# Side-chain swaps in a minibinder against bacterial dephospho-CoA kinase

Target, dephospho-CoA kinase: MLKVGLTGGIASGKSTVAAMLRELGAHLVDTDQLARRAVAPGSAGLAWIVKAFGPGVLGPDHGLDRARLRELVFNDPAQRQRLNQIVHPLVMDMVNEALARLERSEPAGVAVVDVPLLFEVGWQARFDCTVLVYAPPAVQQARLRVRDGVDAPAARAALAAQMPIADKRAQADFLVDNSGSLDETRKQVEGLWARLKGLTSSVTSRNKSEPS

Starting binder: MSDEPLTPEEVRRYAEFMVRERGLTEEELRSGSLTQGLYAIGYNEREATRVLARNAPLVEEIQRLLEEQ

Predicted complex (target, then binder):
């Protein structure tokens, strides 16, 4: 099975490309959903966070009080790092479990793991290849302003809080330019899919040829 | 209520603490340190982006203090 890391920039349209890949036959793994499950009520992740930060991080529903923890995130880099060190390994374990299940059921398939901050968290080596959904910074800013109703300084601030898309482009194996029409994006995704299917043959040949 | 933007006093206090007391670097800001923290507590990509955009004065003050060094 080919393991593809999919990422993008703010307002680059990653979800659009992910949906197109799913329509073509990709098996999607959504790390945002896994991250929420990793720290949900009753999870091991929540228990570890409470142990590290105390029960004051809990809200009335026995889940994380996001508003209270947001202040910690904004204020203390060391405590932010402690949070990440608890959560990142748990999410990666959940990704690996999902990929292991897909390998058994779809050994010749393509798994697409959707990771919003793939390069920032340093996960690129975990995948057979990486795909960036690209839009130029001016397009990102314009789309963000329309989508979220924010002014130009606010859009710039949000973009400044992560890796510039040019630096992501320099690291990605493949690129889908989503700055044009939906049809232009679909054509690129179809071409990408053909290339990914070709790589699946190479990965399948390197694995043992014994049927399970 | 709970999603209100930081006050100007909180912005100054938090930015000074992060940069001057805890040594936040420009590289750490560009590596998505704030965004990663929001994801770790259950914000999705769109929610985290909105929180940072609504708190643009915090990001701007951090950048201003980093440029002063």
């Amino acid at each position: 099975m080919l393991k593809v890391g999919l990422t993008g920039g703010i307002a680059s349209g990653k979800s659009t490309v992910a949906a197109m890949l799913r329509e073509l036959g990709a098996h999607l793994v959504d790390t945002d959903q896994l991250a929420r499950r990793a720290v949900a009520p009753g999870s091991a992740g929540l228990a570890w966070i409470v142990k590290a930060f105390g029960p004051g991080v809990l809200g009335p529903d026995h889940g994380l009080d996001r508003a209270r923890l947001r202040e910690l995130v904004f204020n203390d880099p060391a405590q932010r790092q402690r949070l990440n060190q608890i959560v990142h390994p748990l999410v990666m374990d959940m990704v690996n479990e999902a990929l292991a299940r897909l390998e058994r059921s779809e050994p010749a398939g393509v798994a697409v793991v959707d990771v919003p901050l793939l390069f920032e968290v340093g996960w690129q080596a975990r995948f057979d290849c990486t795909v960036l959904v690209y839009a130029p910074p001016a397009v990102q800013q314009a789309r963000l302003r329309v989508r979220d109703g924010v002014d130009a300084p606010a859009a710039r601030a949000a973009l400044a809080a992560q890796m510039p898309i040019a630096d992501k482009r320099a690291q990605a194996d493949f690129l889908v330019d989503n700055s044009g029409s939906l049809d232009e994006t679909r054509k690129q995704v179809e071409g990408l899919w053909a290339r990914l299917k070709g790589l699946t043959s190479s990965v399948t040949s390197r694995n043992k040829s014994e049927p399970s | 209520m709970s999603d209100e933007p930081l006050t100007p006093e909180e912005v100054r206090r938090y930015a000074e603490f992060m940069v001057r007391e805890r040594g936040l670097t420009e590289e750490e800001l560009r590596s998505g340190s704030l965004t990663q923290g929001l994801y770790a507590i259950g914000y999705n990509e769109r929610e985290a982006t909105r929180v940072l955009a609504r708190n643009a004065p915090l990001v701007e003050e951090i950048q201003r203090l980093l440029e002063e060094q």

All structures and binding changes described here are computational predictions, not laboratory measurements.

## R50Y + A56L

With R50Y + A56L in place, the binder is predicted to fall far short of the reference, meaning the best design so far, here the starting one. In the reference's fourth helix, R50 forms a salt bridge with target D148, and A56 rests against target A154. Tyrosine gives up the charge and leucine adds bulk, but the mutant cannot be placed reliably, and neither swap can be singled out.

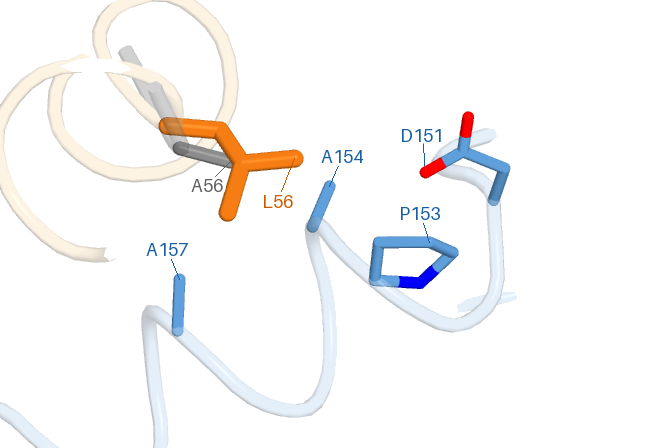
A56L near target D151, P153, A154 and A157, with the old side chain gray, the new one orange and target residues blue. Throughout, dashed lines are the polar contacts of just the one model drawn; the text follows the consensus of the predictions, so the two can differ.

## A40E

For A40E, predicted binding goes down. In the binder's third helix, A40 lies against hydrophobic target residues L83 and V87. Glutamate keeps these contacts and adds a hydrogen bond to target N84, while binder S33 loses its backbone hydrogen bond to target R80. A negative charge may be poorly accommodated here.

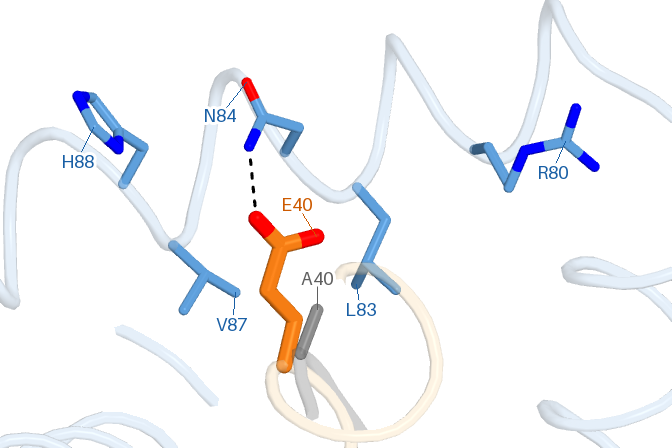
A40E beside target R80, L83, N84, V87 and H88.

## N55T

One would expect N55T to bind much more weakly than the reference. N55, in the binder's fourth helix, leans against target F74, whereas the mutant has no dependable binding position. Threonine branches close to the backbone and may suit this helical site poorly.

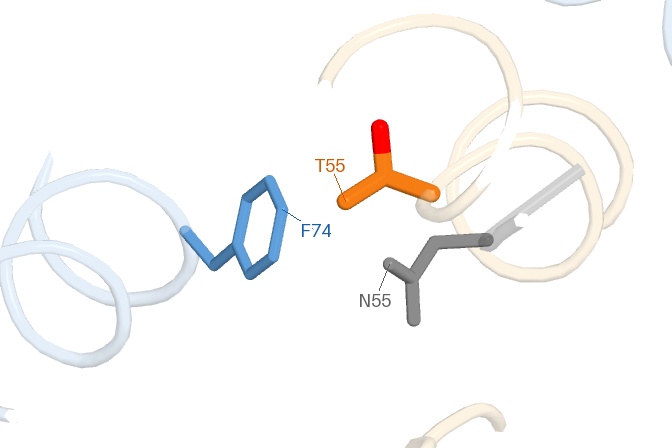
N55T and target F74, with the mutant superposed on the reference pose.

## L34F + R50E

The predicted effect of L34F + R50E on binding is strongly negative. In the binder's third helix, phenylalanine retains the contacts of L34 with target F74 and R80. Glutamate at position 50 replaces the salt bridge to target D148 with a pairing of like charges. Repulsion is a plausible cause, although the swaps are not tested separately.

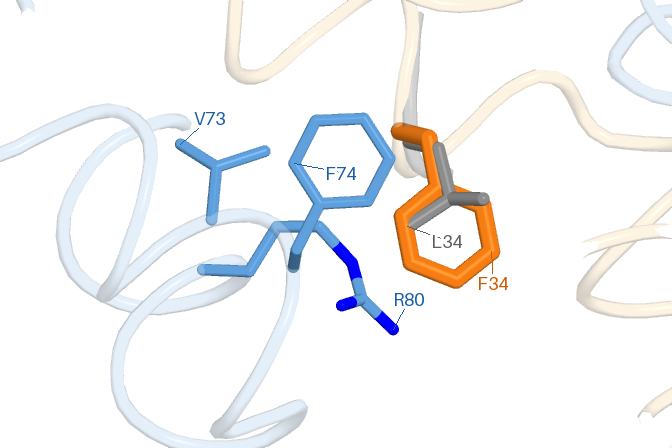
L34F among target V73, F74 and R80.

## R46I + L52F

Carrying R46I + L52F, both in its fourth helix, the binder is predicted to do far worse than the reference. Isoleucine still touches target D148 but loses arginine's salt bridge to it and hydrogen bond to the target R147 backbone. L52 contacts target A161, and phenylalanine spreads further, to F74, A157 and A158. Lost polar bonds or excess bulk could each be responsible.

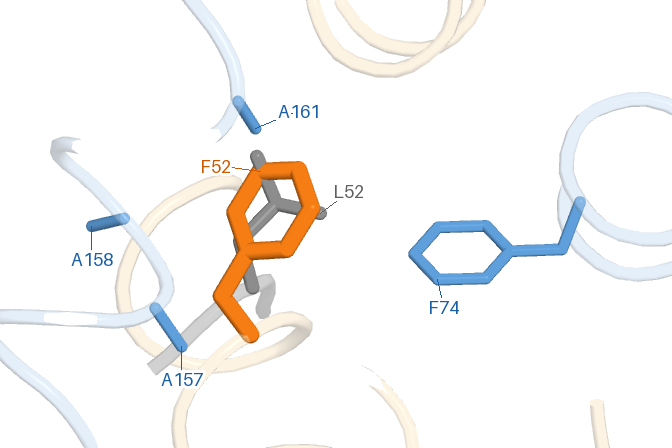
L52F with target F74, A157, A158 and A161.

## R22L

With R22L, computed binding drops sharply. R22, in the binder's first helix, lies against target P77, and the leucine mutant yields no trustworthy arrangement with the target. That contact alone does not explain so large a loss.

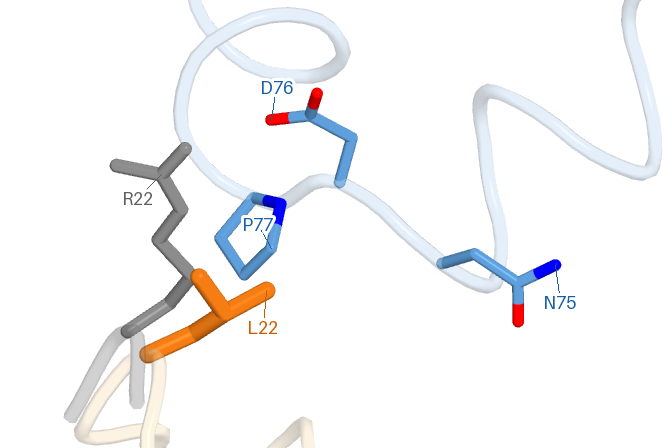
R22L near target N75, D76 and P77.

## L38K

The L38K mutant is expected to bind far less tightly than the reference. L38, in the binder's third helix, nestles against target R70 and V73. With lysine, the binding position becomes uncertain, possibly because a charge enters a site suited to hydrophobic packing.

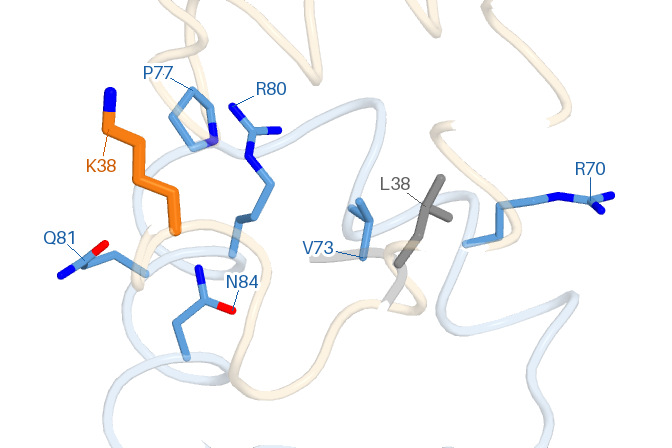
L38K superposed on the reference pose, with target R70, V73, P77, R80, Q81 and N84.

## Y43L

Y43L has a negative effect on predicted binding. Y43, in the loop between the binder's third and fourth helices, lies against target R66. Leucine loses this contact and only grazes target R36, which suggests that a flat aromatic ring is the better partner for the arginine.

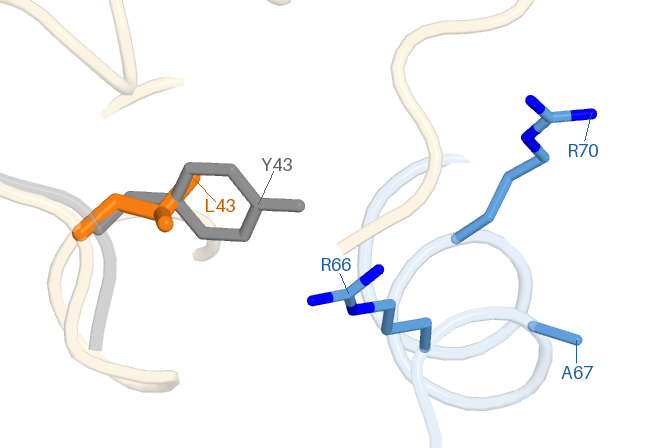
Y43L beside target R66, A67 and R70.

## A56L

With A56L alone, the binder is predicted to underperform the reference by a wide margin. The contact at position 56 moves from target A154 to A157, and binder R30 loses its salt bridge to target D167. Alanine probably allows a closer approach to this target helix. The swap could account for the loss with R50Y + A56L, leaving the effect of R50Y unknown.

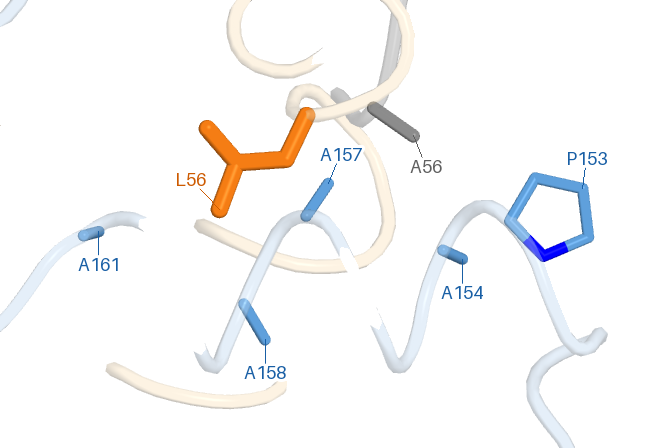
A56L facing target P153, A154, A157, A158 and A161.

## S31N

For S31N, predicted binding goes up. S31, in the binder's second helix, only brushes target E120, and asparagine lightly touches both E120 and M163. Its longer polar side chain may reach the target more easily, though such faint contacts explain little. The mutant becomes the reference.

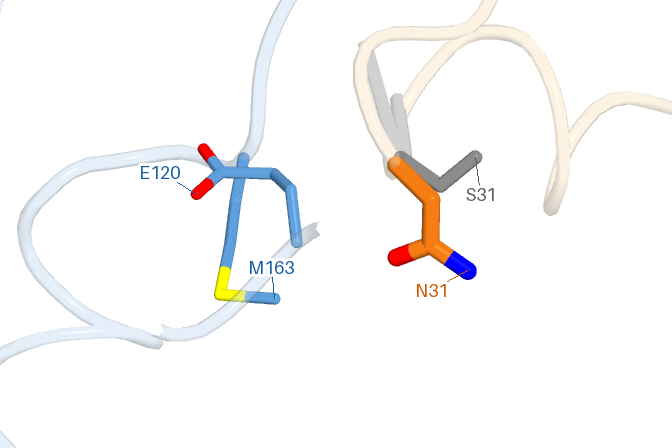
S31N near target E120 and M163.

## A40K

One would expect A40K to bind about as tightly as the reference. Lysine keeps the contact with target V87, gives up L83 and hydrogen-bonds to N84. Binder S33 loses its backbone bond to target R80, as it does with A40E, so the differing outcomes may reflect charge instead. The reference retains A40.

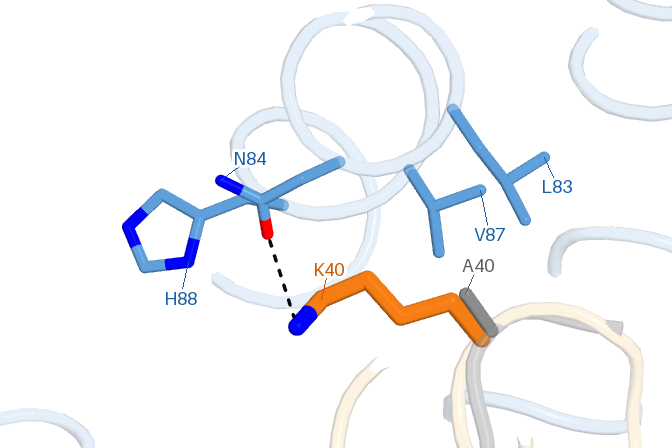
A40K beside target L83, N84, V87 and H88.

## L58I

The computed effect of L58I on binding is large and negative. L58, in the binder's fourth helix, presses against target F74, while isoleucine makes no consistent target contact. Binder S2 and D3 also lose their bonds to target R70. Side-chain shape appears to matter here, beyond hydrophobicity.

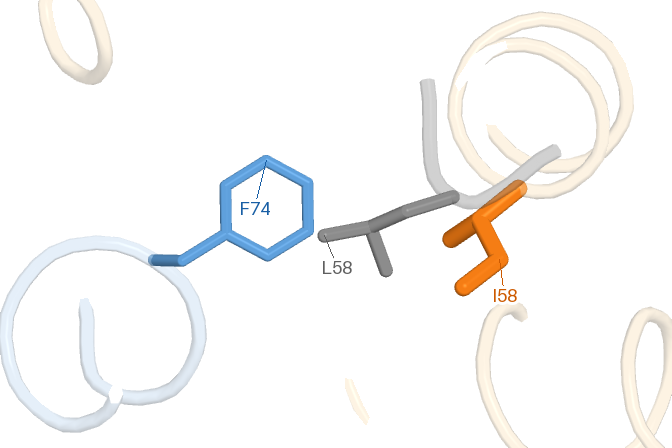
L58I and target F74.

## L52I

With L52I in place, the binder is predicted to outperform the reference. Leucine's contact with target A161 gives way to light touches on F74, A157, A158 and A161. Isoleucine may fit this mostly alanine surface better, but the contacts do not clearly explain the gain. L52I joins S31N in the reference.

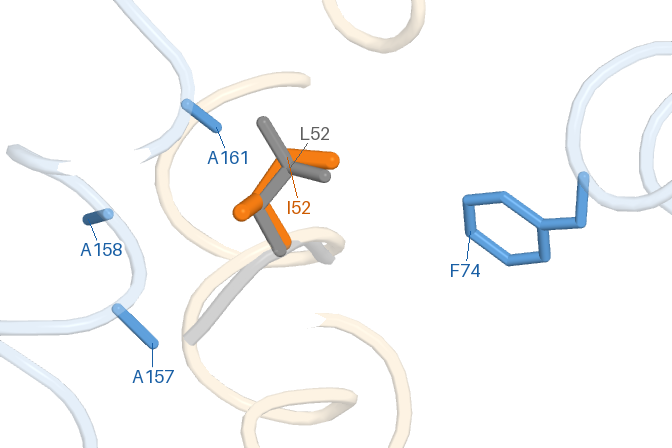
L52I among target F74, A157, A158 and A161.

## P5Y

For P5Y, predicted binding falls steeply. P5, in the binder's N-terminal loop, has no lasting target contact. Tyrosine reaches target A154 in a shifted pose, where binder E4 loses its backbone hydrogen bond to target R70 and binder L6 leaves target F74. Proline's rigidity may help position these neighbors.

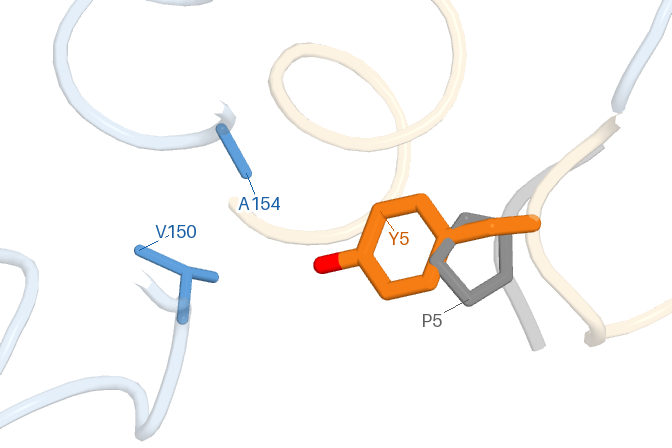
P5Y with target V150 and A154, the reference binder superposed on the new pose.

## D3M

The D3M mutant is expected to bind more weakly than the reference. D3, in the same loop, by now only skims target R70. Methionine lies against target E71 and F74, but the pose moves, and binder E4 and L6 again lose R70 and F74, respectively. The new packing apparently fails to repay that disruption.

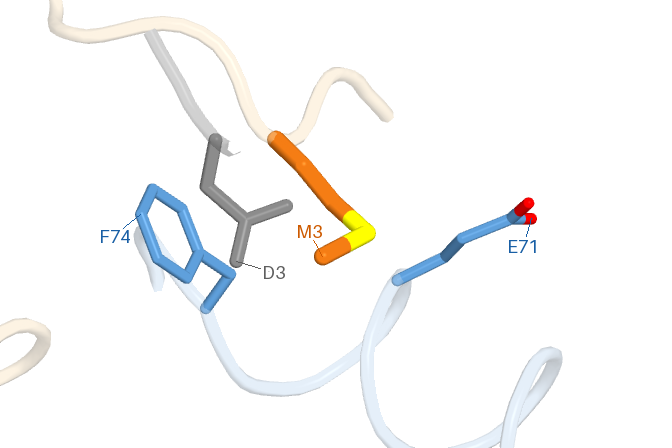
D3M with target E71 and F74, the reference binder superposed on the new pose.

## L24F + Y39R

The predicted effect of L24F + Y39R on binding is positive. In the loop after the binder's first helix, phenylalanine preserves leucine's contact with target P77. In the third helix, Y39 touches target P116 and L117; arginine keeps P116 and forms a salt bridge with target D32. This charge pairing is an appealing explanation, but neither swap is isolated. Both enter the reference.

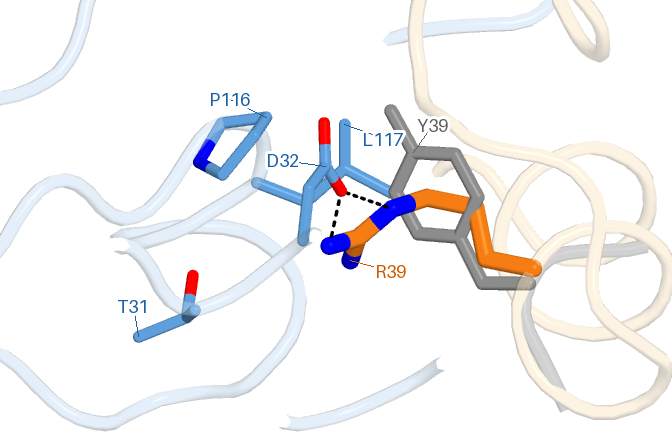
Y39R among target T31, D32, P116 and L117.

## A40Y + V59I

With A40Y + V59I, the binder is predicted to trail the reference badly. Tyrosine leaves target L83, touches A35, N84, V87 and H88, and hydrogen-bonds to H88. In the fourth helix, isoleucine adds target F74 to valine's contact with A157. Binder E4 loses its backbone bond to target R70, and either larger side chain may disturb the fit.

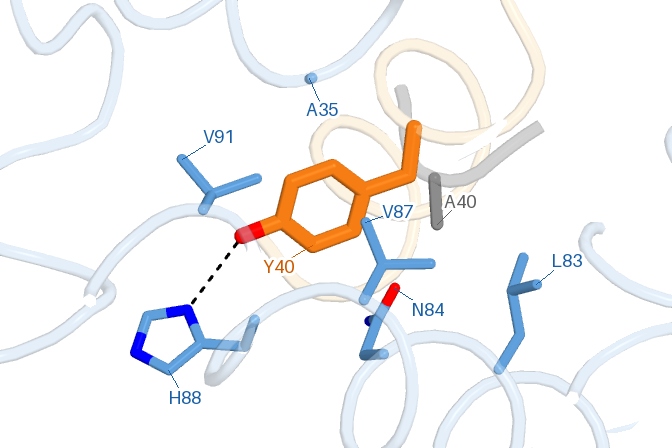
A40Y with target A35, L83, N84, V87, H88 and V91.

## L34M + A40Y

For L34M + A40Y, computed binding goes down. Methionine keeps target F74 but loses R80, and tyrosine makes the same contacts as in the preceding mutant. Binder Y14 also loses its packing against target E71 and F74. Both A40Y mutants fare worse, hinting that the ring is too bulky, though it is never tested alone.

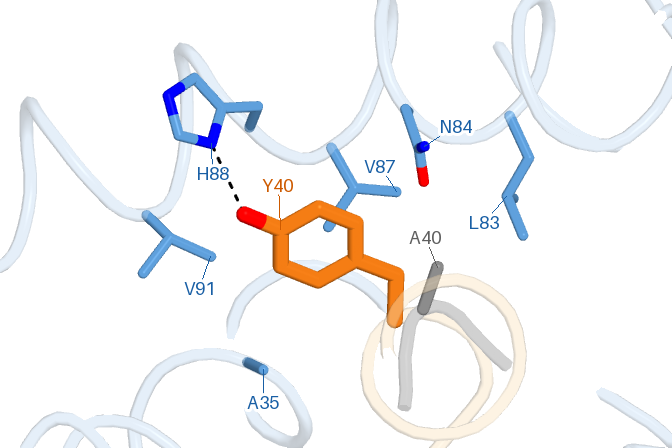
A40Y, paired here with L34M, beside target A35, L83, N84, V87, H88 and V91.

## The resulting design

The best design carries L24F + S31N + Y39R + L52I. It is predicted to bind far better than the starting binder, with a confidently modelled interface.

Final binder: MSDEPLTPEEVRRYAEFMVRERGFTEEELRNGSLTQGLRAIGYNEREATRVIARNAPLVEEIQRLLEEQ

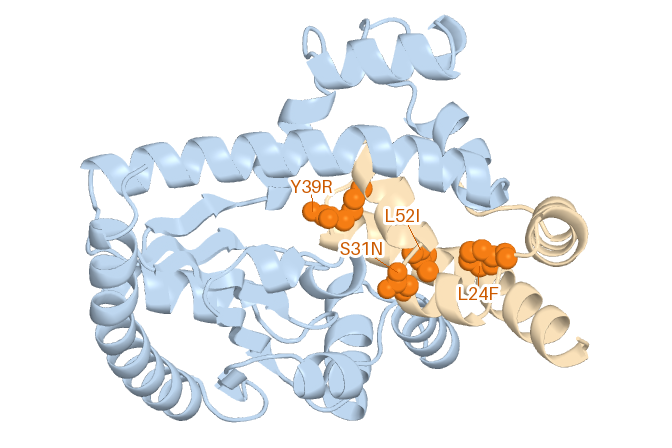
The final complex, with the target pale blue, the binder pale orange and the swapped side chains as orange spheres.

## What the target wants from a binder

The predictions favor a close, largely hydrophobic fit around target V73 and F74. Binder L6, Y14, M18, L34, V51, N55 and L58 surround F74, and L38 covers V73. Leucine is preferred at 38 and 58, and asparagine at 55. Nearby, binder R22 and F24 meet target P77, and the native P5 and D3 appear to keep the N-terminal loop in place.

The alanine-rich target helix spanning A154 to A161 favors alanine at binder position 56 and isoleucine at 52. Alanine also suffices at 40, against target L83 and V87, where lysine is tolerated.

Around this packing, the favored design pairs binder R39, R30 and E47 with target D32, D167 and R66, respectively. Binder Y43 offers a ring to target R66, and N31 hydrogen-bonds to the target E120 backbone in the final model. Binder R46 and R50 remain beside target R147 and D148, though without their initial salt bridges, and are replaced only in paired swaps.

The predictions disfavor lysine at 38, glutamate at 40, added bulk at 56, branching near the backbone at 55 or 58, and leucine at 22 or 43. Less certainly, they argue against an acid facing target D148 and tyrosine at 40. Extra contacts alone are a poor guide, since several swaps that touch more of the target come with weaker predicted binding.